An aspartate at the edge of a leucine-rich helical surface marks the site studied here, on a MalT-like TPR region domain-containing protein from Bryopsida mosses.

Target sequence: MASLQASIEWCKEGNKDHELLLLLVKKQQAISLYDNNEVNSAKAKFEELLELERKEYGGSSVIIAETLKYLGDVHVALKDKTQAAKHYSRALHILRKQLGPIDKTVKQFEQYIKQLNL

Starting design, a 64-residue minibinder: MSERDLEILERIVRRYRRRAGGSPEDRFEAALQALREFRREVPEAGGNPFELFEAATYIVRVIA

Modelled complex:
């Protein structure tokens, strides 16, 4: 009953779409900072996003895994292999749990991490 | 997301990208309209947060 009612309310709450899209625009802005080699600014933005995403969507959401992957990339650029591996491991754990260990996205992410030789 | 839902999403995004103005505000409005249209065409996506997040991410990447 509560699960069905929550699904119905979520389906009817289109005004939440505005907030979701604003969060995703902020993510694209952080990615642009990273792509422009503003790595420390990108790090700060991704850390802020991670906190907002946890608050809004919970700690095991696929959206969280994406932000953790970018934080891994940021730490690779900062030459902090320990922190990079930590963020990638958390992202991979979430993806395996949510999508299954043989899912194509999971396998692609495993190969991405492997080629980094952390 | 299913191949059918992805085809629906791509059609919607193509239409709204073409109609969007050049300002960031116009692109954001187009992205919002595209997501709302996706919800109408694929009402089951409203109960699937992975599908809506995937759709919204694609919409923002392409339009906004």
């Amino acid at each position: 009953m509560a699960s069905l009612q929550a699904s119905i309310e979520w389906c009817k709450e289109g005004n939440k779409d505005h907030e979701l899209l604003l969060l995703l625009v902020k993510k694209q802005q952080a990615i642009s900072l990273y792509d422009n080699n503003e790595v420390n600014s990108a790090k700060a933005k991704f850390e802020e996003l991670l906190e907002l995403e946890r608050k809004e969507y919970g700690g095991s959401s696929v959206i969280i895994a994406e932000t953790l992957k970018y934080l891994g990339d940021v730490h690779v650029a900062l030459k902090d292999k320990t922190q990079a591996a930590k963020h990638y491991s958390r992202a991979l754990h979430i993806l395996r749990k949510q999508l299954g260990p043989i899912d194509k996205t999971v396998k692609q992410f495993e190969q991405y991490i492997k080629q980094l030789n952390l | 997301m299913s191949e059918r839902d992805l085809e629906i999403l791509e059609r919607i995004v193509r239409r709204y990208r073409r109609r969007a103005g050049g300002s960031p505000e116009d692109r954001f409005e187009a992205a919002l309209q595209a997501l709302r249209e996706f919800r109408r065409e694929v009402p089951e996506a409203g109960g699937n947060p992975f599908e809506l997040f995937e759709a919204a991410t694609y919409i923002v990447r392409v339009i906004a």

Nothing was measured in a lab: all structures were predicted, and each effect was judged from a computed assessment of the interface.

At the start, the binder's second helix laid Phe28, Leu32 and Leu35 around the target's Leu21, while binder Arg39 formed a salt bridge with that aspartate, Asp17. On the fourth helix, Phe50, Phe53, Ala56 and Val60 covered the target's Val62, Ile63, Leu20 and Leu24, respectively, and Arg61 paired with its Glu66. Each variant was built from, and compared with, the best design so far, called the reference.

The combination of R39E, F53Y and V60T was predicted to diminish binding and was dropped. Glu39 put a negative charge beside target Asp17 where the salt bridge had been. Tyr53 kept target Ile63 and added Leu24 and a hydrogen bond to Lys27, while Thr60 retained valine's contacts. Binder Arg61 also lost its salt bridge. Charge repulsion is a plausible cause, though the changes were not separated.

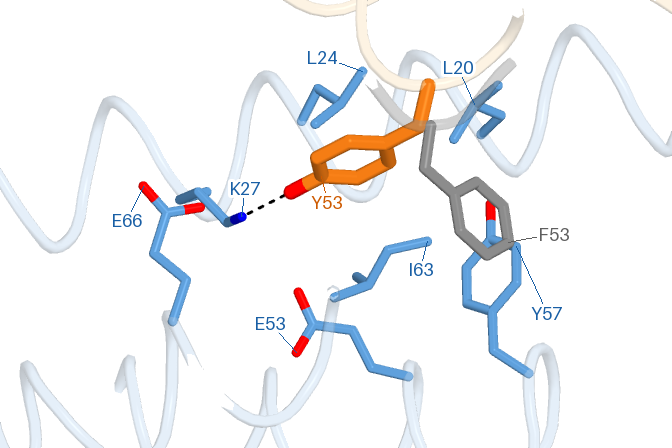
F53Y, with the old side chain gray, the new one orange and target residues, including Leu24, Lys27 and Ile63, blue. These views use one predicted model apiece and draw its polar contacts as dashes; the text follows the consensus of the predictions, so the two can differ.

F28W was computed to be strongly unfavorable. Phenylalanine had rested against the target's His18, Leu21, Leu22 and Val25, but with tryptophan the binder could not be placed reliably. The larger double ring may not fit this patch.

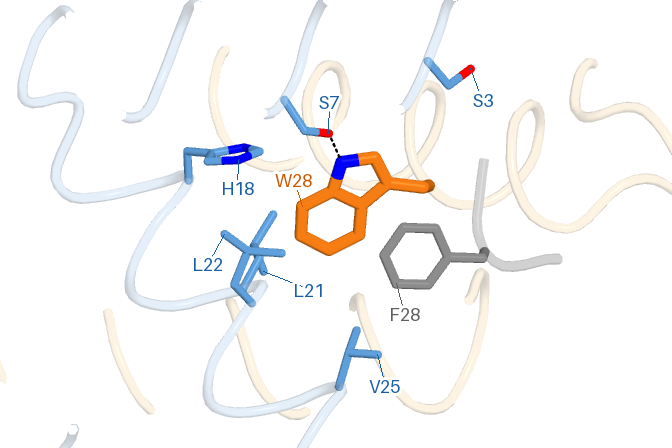
F28W beside target His18, Leu21, Leu22 and Val25.

G46A, in the third helix, was predicted to boost binding, and this variant became the reference. Both residues only grazed target Cys11, so the contacts do not explain the gain. Alanine favors helices more than glycine does and may have steadied the binder's fold.

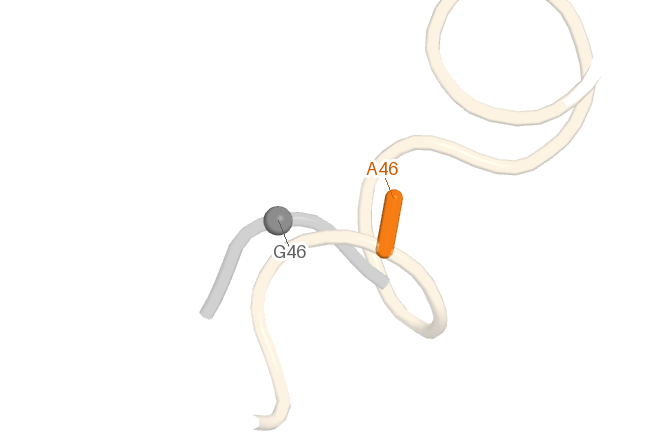
G46A, with the old binder laid onto the new pose and no target residue near enough to draw.

R61A was computed to be unfavorable. In the new reference, the arginine lay against target Gln28, which alanine hardly reached. Losing that packing, or a positive charge in the vicinity of target Glu66, could account for the result.

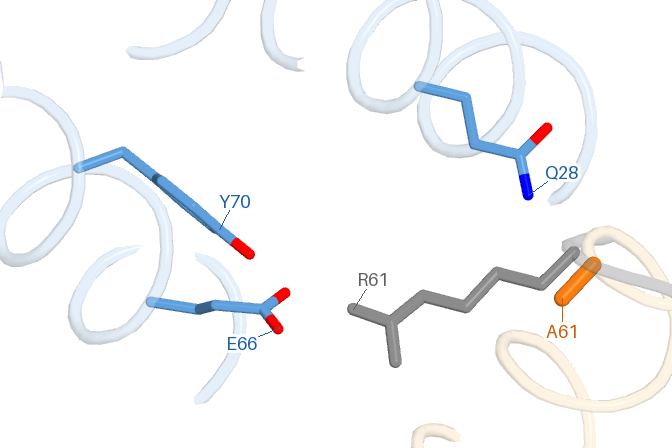
R61A with target Gln28, Glu66 and Tyr70.

With R39N, binding was predicted to diminish sharply. Arginine had bridged to target Asp17, leaned on Gly14 and donated a hydrogen bond to the backbone of Cys11. The variant had no dependable bound arrangement, probably because short, neutral asparagine supplies neither the reach nor the charge.

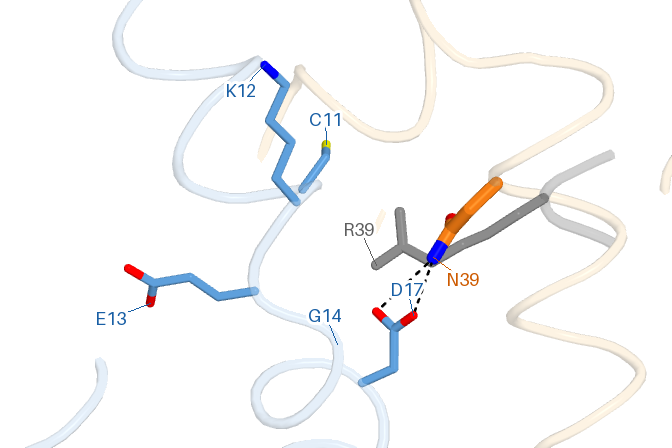
R39N near target Cys11, Gly14 and Asp17.

The computed effect of V60L was strongly unfavorable. Valine had sat against the target's Leu21, Leu24 and Val25; leucine lost Leu21, and the binder shifted. Arg39 stopped packing against target Asp17, Phe50 left target Leu99, and Phe53 traded target Leu24 for Leu20. One extra carbon in a snug spot seems to have disturbed both contact helices.

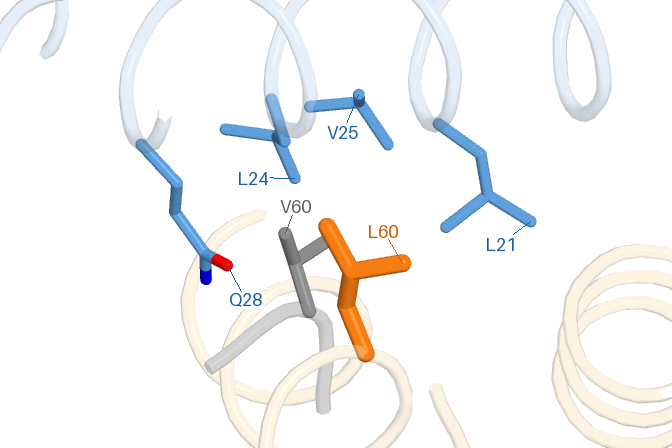
V60L among target Leu21, Leu24, Val25 and Gln28.

F50W was computed to be favorable and was carried forward. Tryptophan kept phenylalanine's contacts with the target's Val62, Leu99 and Thr105 and also reached Leu95. This largely nonpolar patch apparently had room for a broader ring to bury more surface.

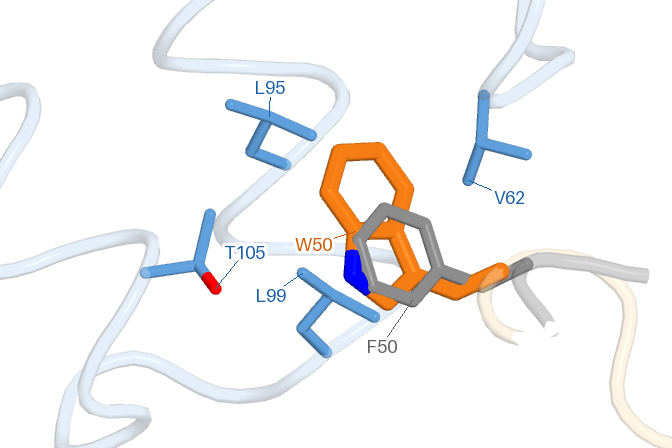
F50W against target Val62, Leu95, Leu99 and Thr105.

A64L, at the binder's C-terminus, was predicted to diminish binding, leaving the reference as it was. Alanine and leucine alike only brushed target Val25, so the contacts offer no clear reason.

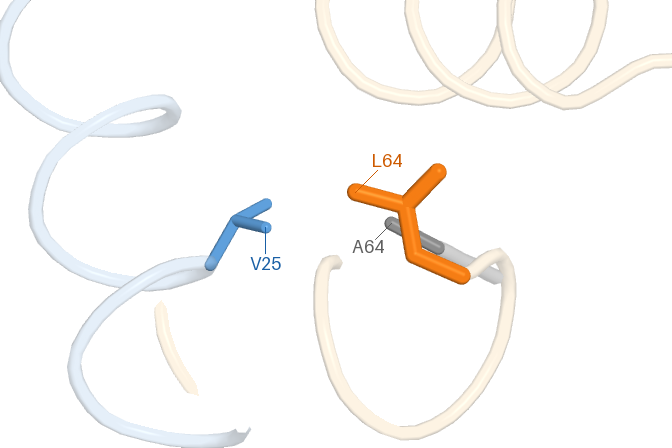
A64L next to target Val25.

Together, R36M, P49E and T57V were computed to be highly unfavorable. The original residues had scarcely met the target. Now Met36 lay against its Trp10, Gly14 and Asp17, Glu49 hydrogen-bonded to its Ser61 and touched Val62, and Val57 met its Leu24. Meanwhile, binder Arg39 moved its packing from target Asp17 to Glu13. That move, or the loss of a rigid proline near the start of the fourth helix, may have outweighed the added contacts.

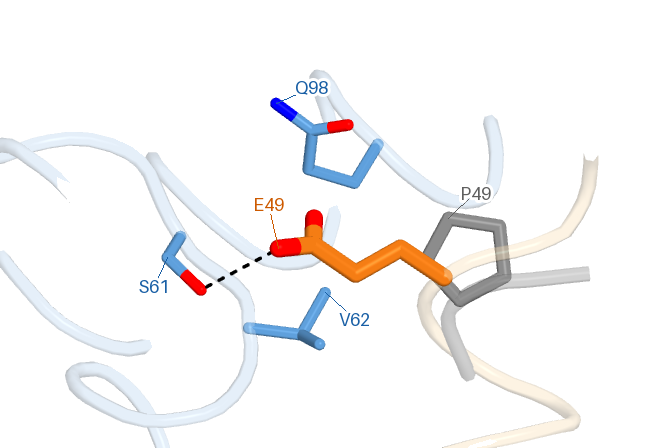
P49E with target Ser61, Val62 and Gln98.

The set of L32R, F53L and A64L was predicted to boost binding, and all three entered the reference. Arg32 kept target Leu21 but gave up Asp17 and His18. Leu53 held the same target residues as phenylalanine (Leu24, Val62, Ile63 and Glu66), and Leu64 still only skimmed Val25. Elsewhere, target Val62 passed from binder Trp50 to Pro49, Trp50 gained target Glu66, Phe28 lost target Val25, and Arg39 kept its salt bridge without the accompanying packing. No single change can be credited, although A64L alone had been unfavorable.

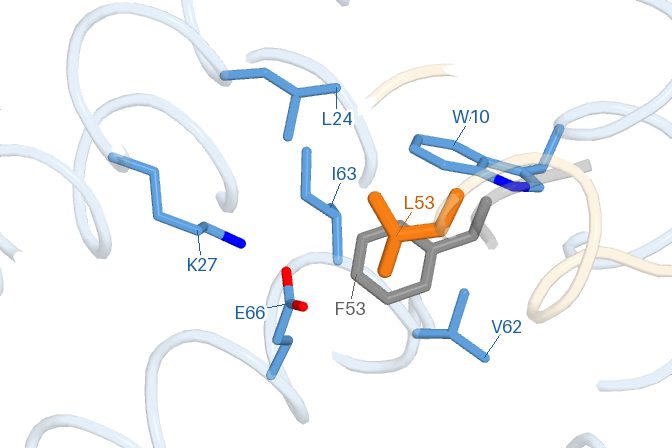
F53L among target Leu24, Val62, Ile63 and Glu66.

L35F left predicted binding about the same and was not kept. The ring stayed on target Asp17 and exchanged Leu21 for Leu20. Gains elsewhere, including a salt bridge from Arg39 to target Glu13, brought no net benefit. The position appears to accept either hydrophobic shape.

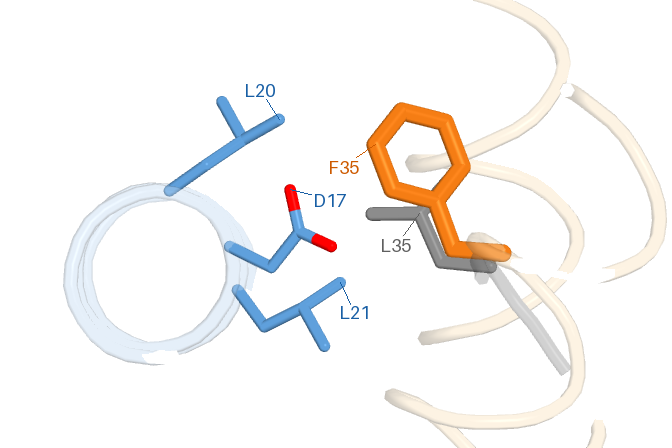
L35F beside target Asp17, Leu20 and Leu21.

Binding was predicted to diminish with R61Y. Arginine by now made only glancing contact with target Gln28, and tyrosine found no lasting partner. Such slight contacts explain little, but the similar result with alanine suggests that the positive charge contributes.

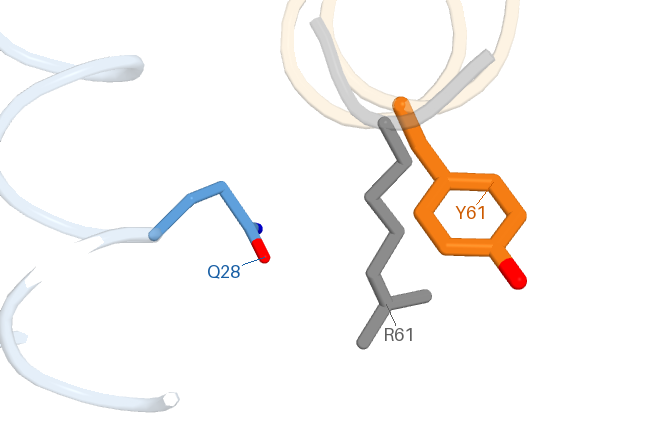
R61Y near target Gln28.

A variant carrying R39A, L53F and V60S was computed to be very unfavorable. It could not be positioned on the target with confidence. Ala39 removed the charge that paired with target Asp17, and Ser60 put a small polar group where valine had covered target Leu21, Leu24 and Val25. These are likelier causes than Phe53, which earlier references had carried.

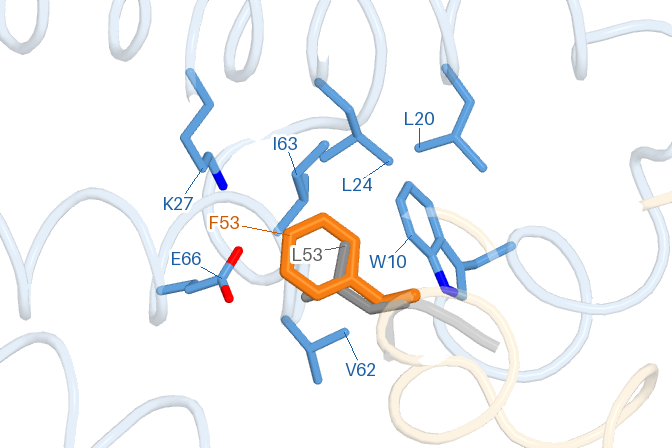
L53F, with the variant laid onto the earlier design's pose, near target Leu24, Val62, Ile63 and Glu66.

L6E, F28M and R32L were together computed to be neutral, and the reference stood. Position 6, in the first helix, had no stable target contact either way. Met28 matched phenylalanine's contacts with target His18, Leu21 and Leu22, and Leu32 regained Asp17 and His18. Trp50 and Leu64 also picked up target Val62 and Val25, respectively. Flexible methionine may be able to stand in for the ring, unless opposing effects cancelled.

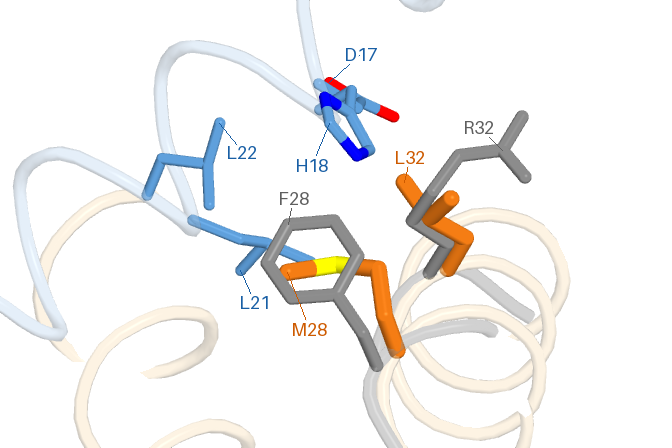
F28M and R32L with target Asp17, His18, Leu21 and Leu22.

For V60M, the prediction was diminished binding. Methionine kept the target's Leu24 and Val25 and extended to Gln28 but, like leucine, lost Leu21. Compact, branched valine seems to fill this spot better than a longer chain.

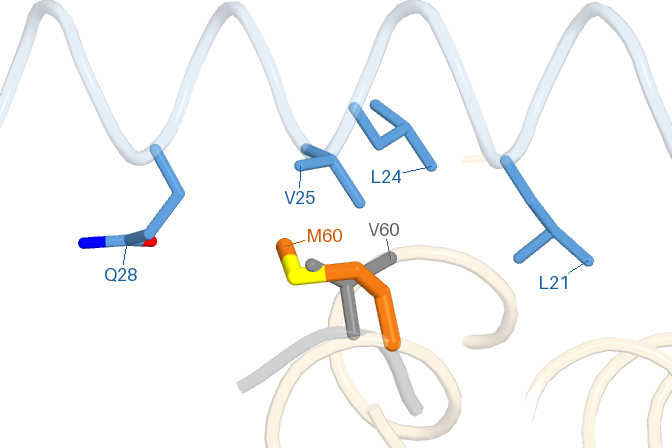
V60M against target Leu21, Leu24, Val25 and Gln28.

L35R was computed to be unfavorable. Arginine stayed on target Leu21 and replaced leucine's packing against Asp17 with a salt bridge. Since binder Arg39 already paired with that aspartate, a second charge may not have repaid the cost of shedding water beside a nonpolar surface.

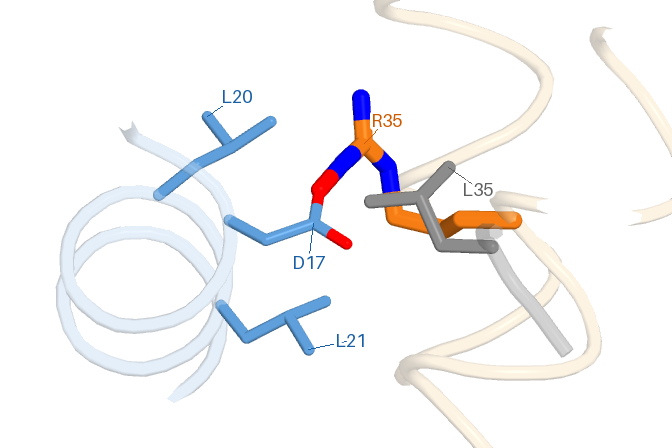
L35R near target Asp17, Leu20 and Leu21.

L53Y was predicted to diminish binding greatly. Tyrosine formed hydrogen bonds to the target's Lys27 and Glu66 but lost Val62. Binder Pro49 also left Val62, and Trp50 moved back to it from Glu66. Phenylalanine had been accommodated here, so the added hydroxyl may have forced poorer packing.

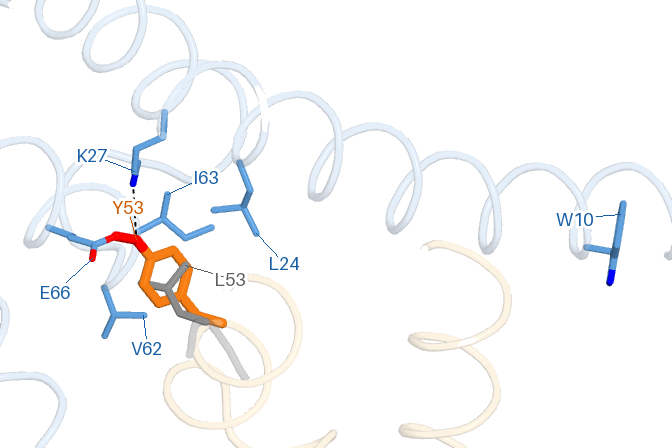
L53Y among target Leu24, Lys27, Val62, Ile63 and Glu66.

With R39Y, the computed effect was strongly unfavorable. The salt bridge to target Asp17 disappeared, and tyrosine made no persistent contact in its place, while Trp50 slipped from target Glu66 to Val62. As with asparagine, the missing positive charge is the likely explanation.

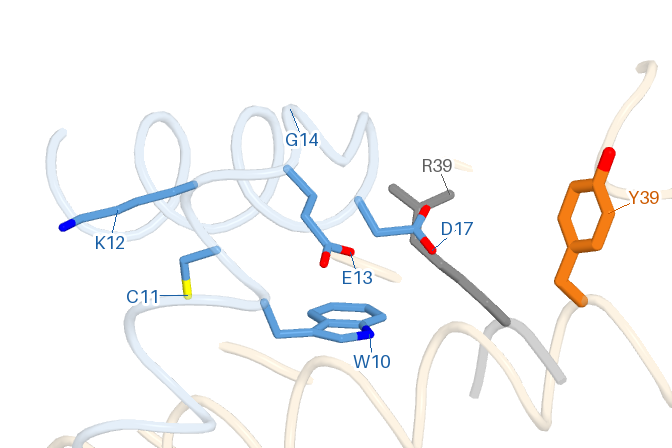
R39Y with target Cys11, Glu13, Gly14 and Asp17.

The best design overall carried L32R, G46A, F50W, F53L and A64L. It was predicted to bind far better than the starting design, with a confidently modelled interface.

Final sequence: MSERDLEILERIVRRYRRRAGGSPEDRFEAARQALREFRREVPEAAGNPWELLEAATYIVRVIL

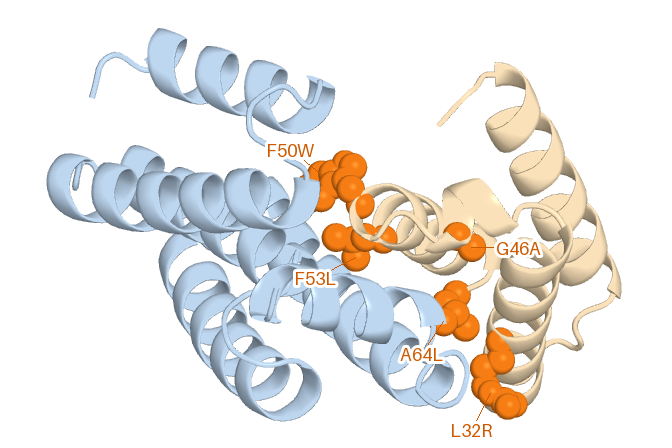
The final complex, with the target pale blue, the binder pale orange and side chains that differ from the start as orange spheres.

For this target, the predictions favor a salt bridge beside a closely fitted hydrophobic surface. On the binder's second helix, they favor arginine at 39, facing target Asp17; every variant that replaced it fared worse. Positions 28 and 35 suit nonpolar side chains around target Leu21: phenylalanine or perhaps methionine at 28, and leucine or phenylalanine at 35. Position 32 appears more tolerant.

On the fourth helix, they favor tryptophan at 50 to reach target Leu95 and Leu99, leucine or possibly phenylalanine at 53 between target Leu24 and Ile63, and valine at 60 against target Leu21, Leu24 and Val25. Pro49 and Ala56 complete that face, though neither was changed alone. Alanine at 46 and arginine at 61 are also preferred, despite little direct contact in the final design.

The predictions argue against tryptophan at 28, longer side chains at 60, arginine at 35 and tyrosine at 53. At those last two positions, even a new salt bridge or new hydrogen bonds came with weaker predicted binding than plain nonpolar packing.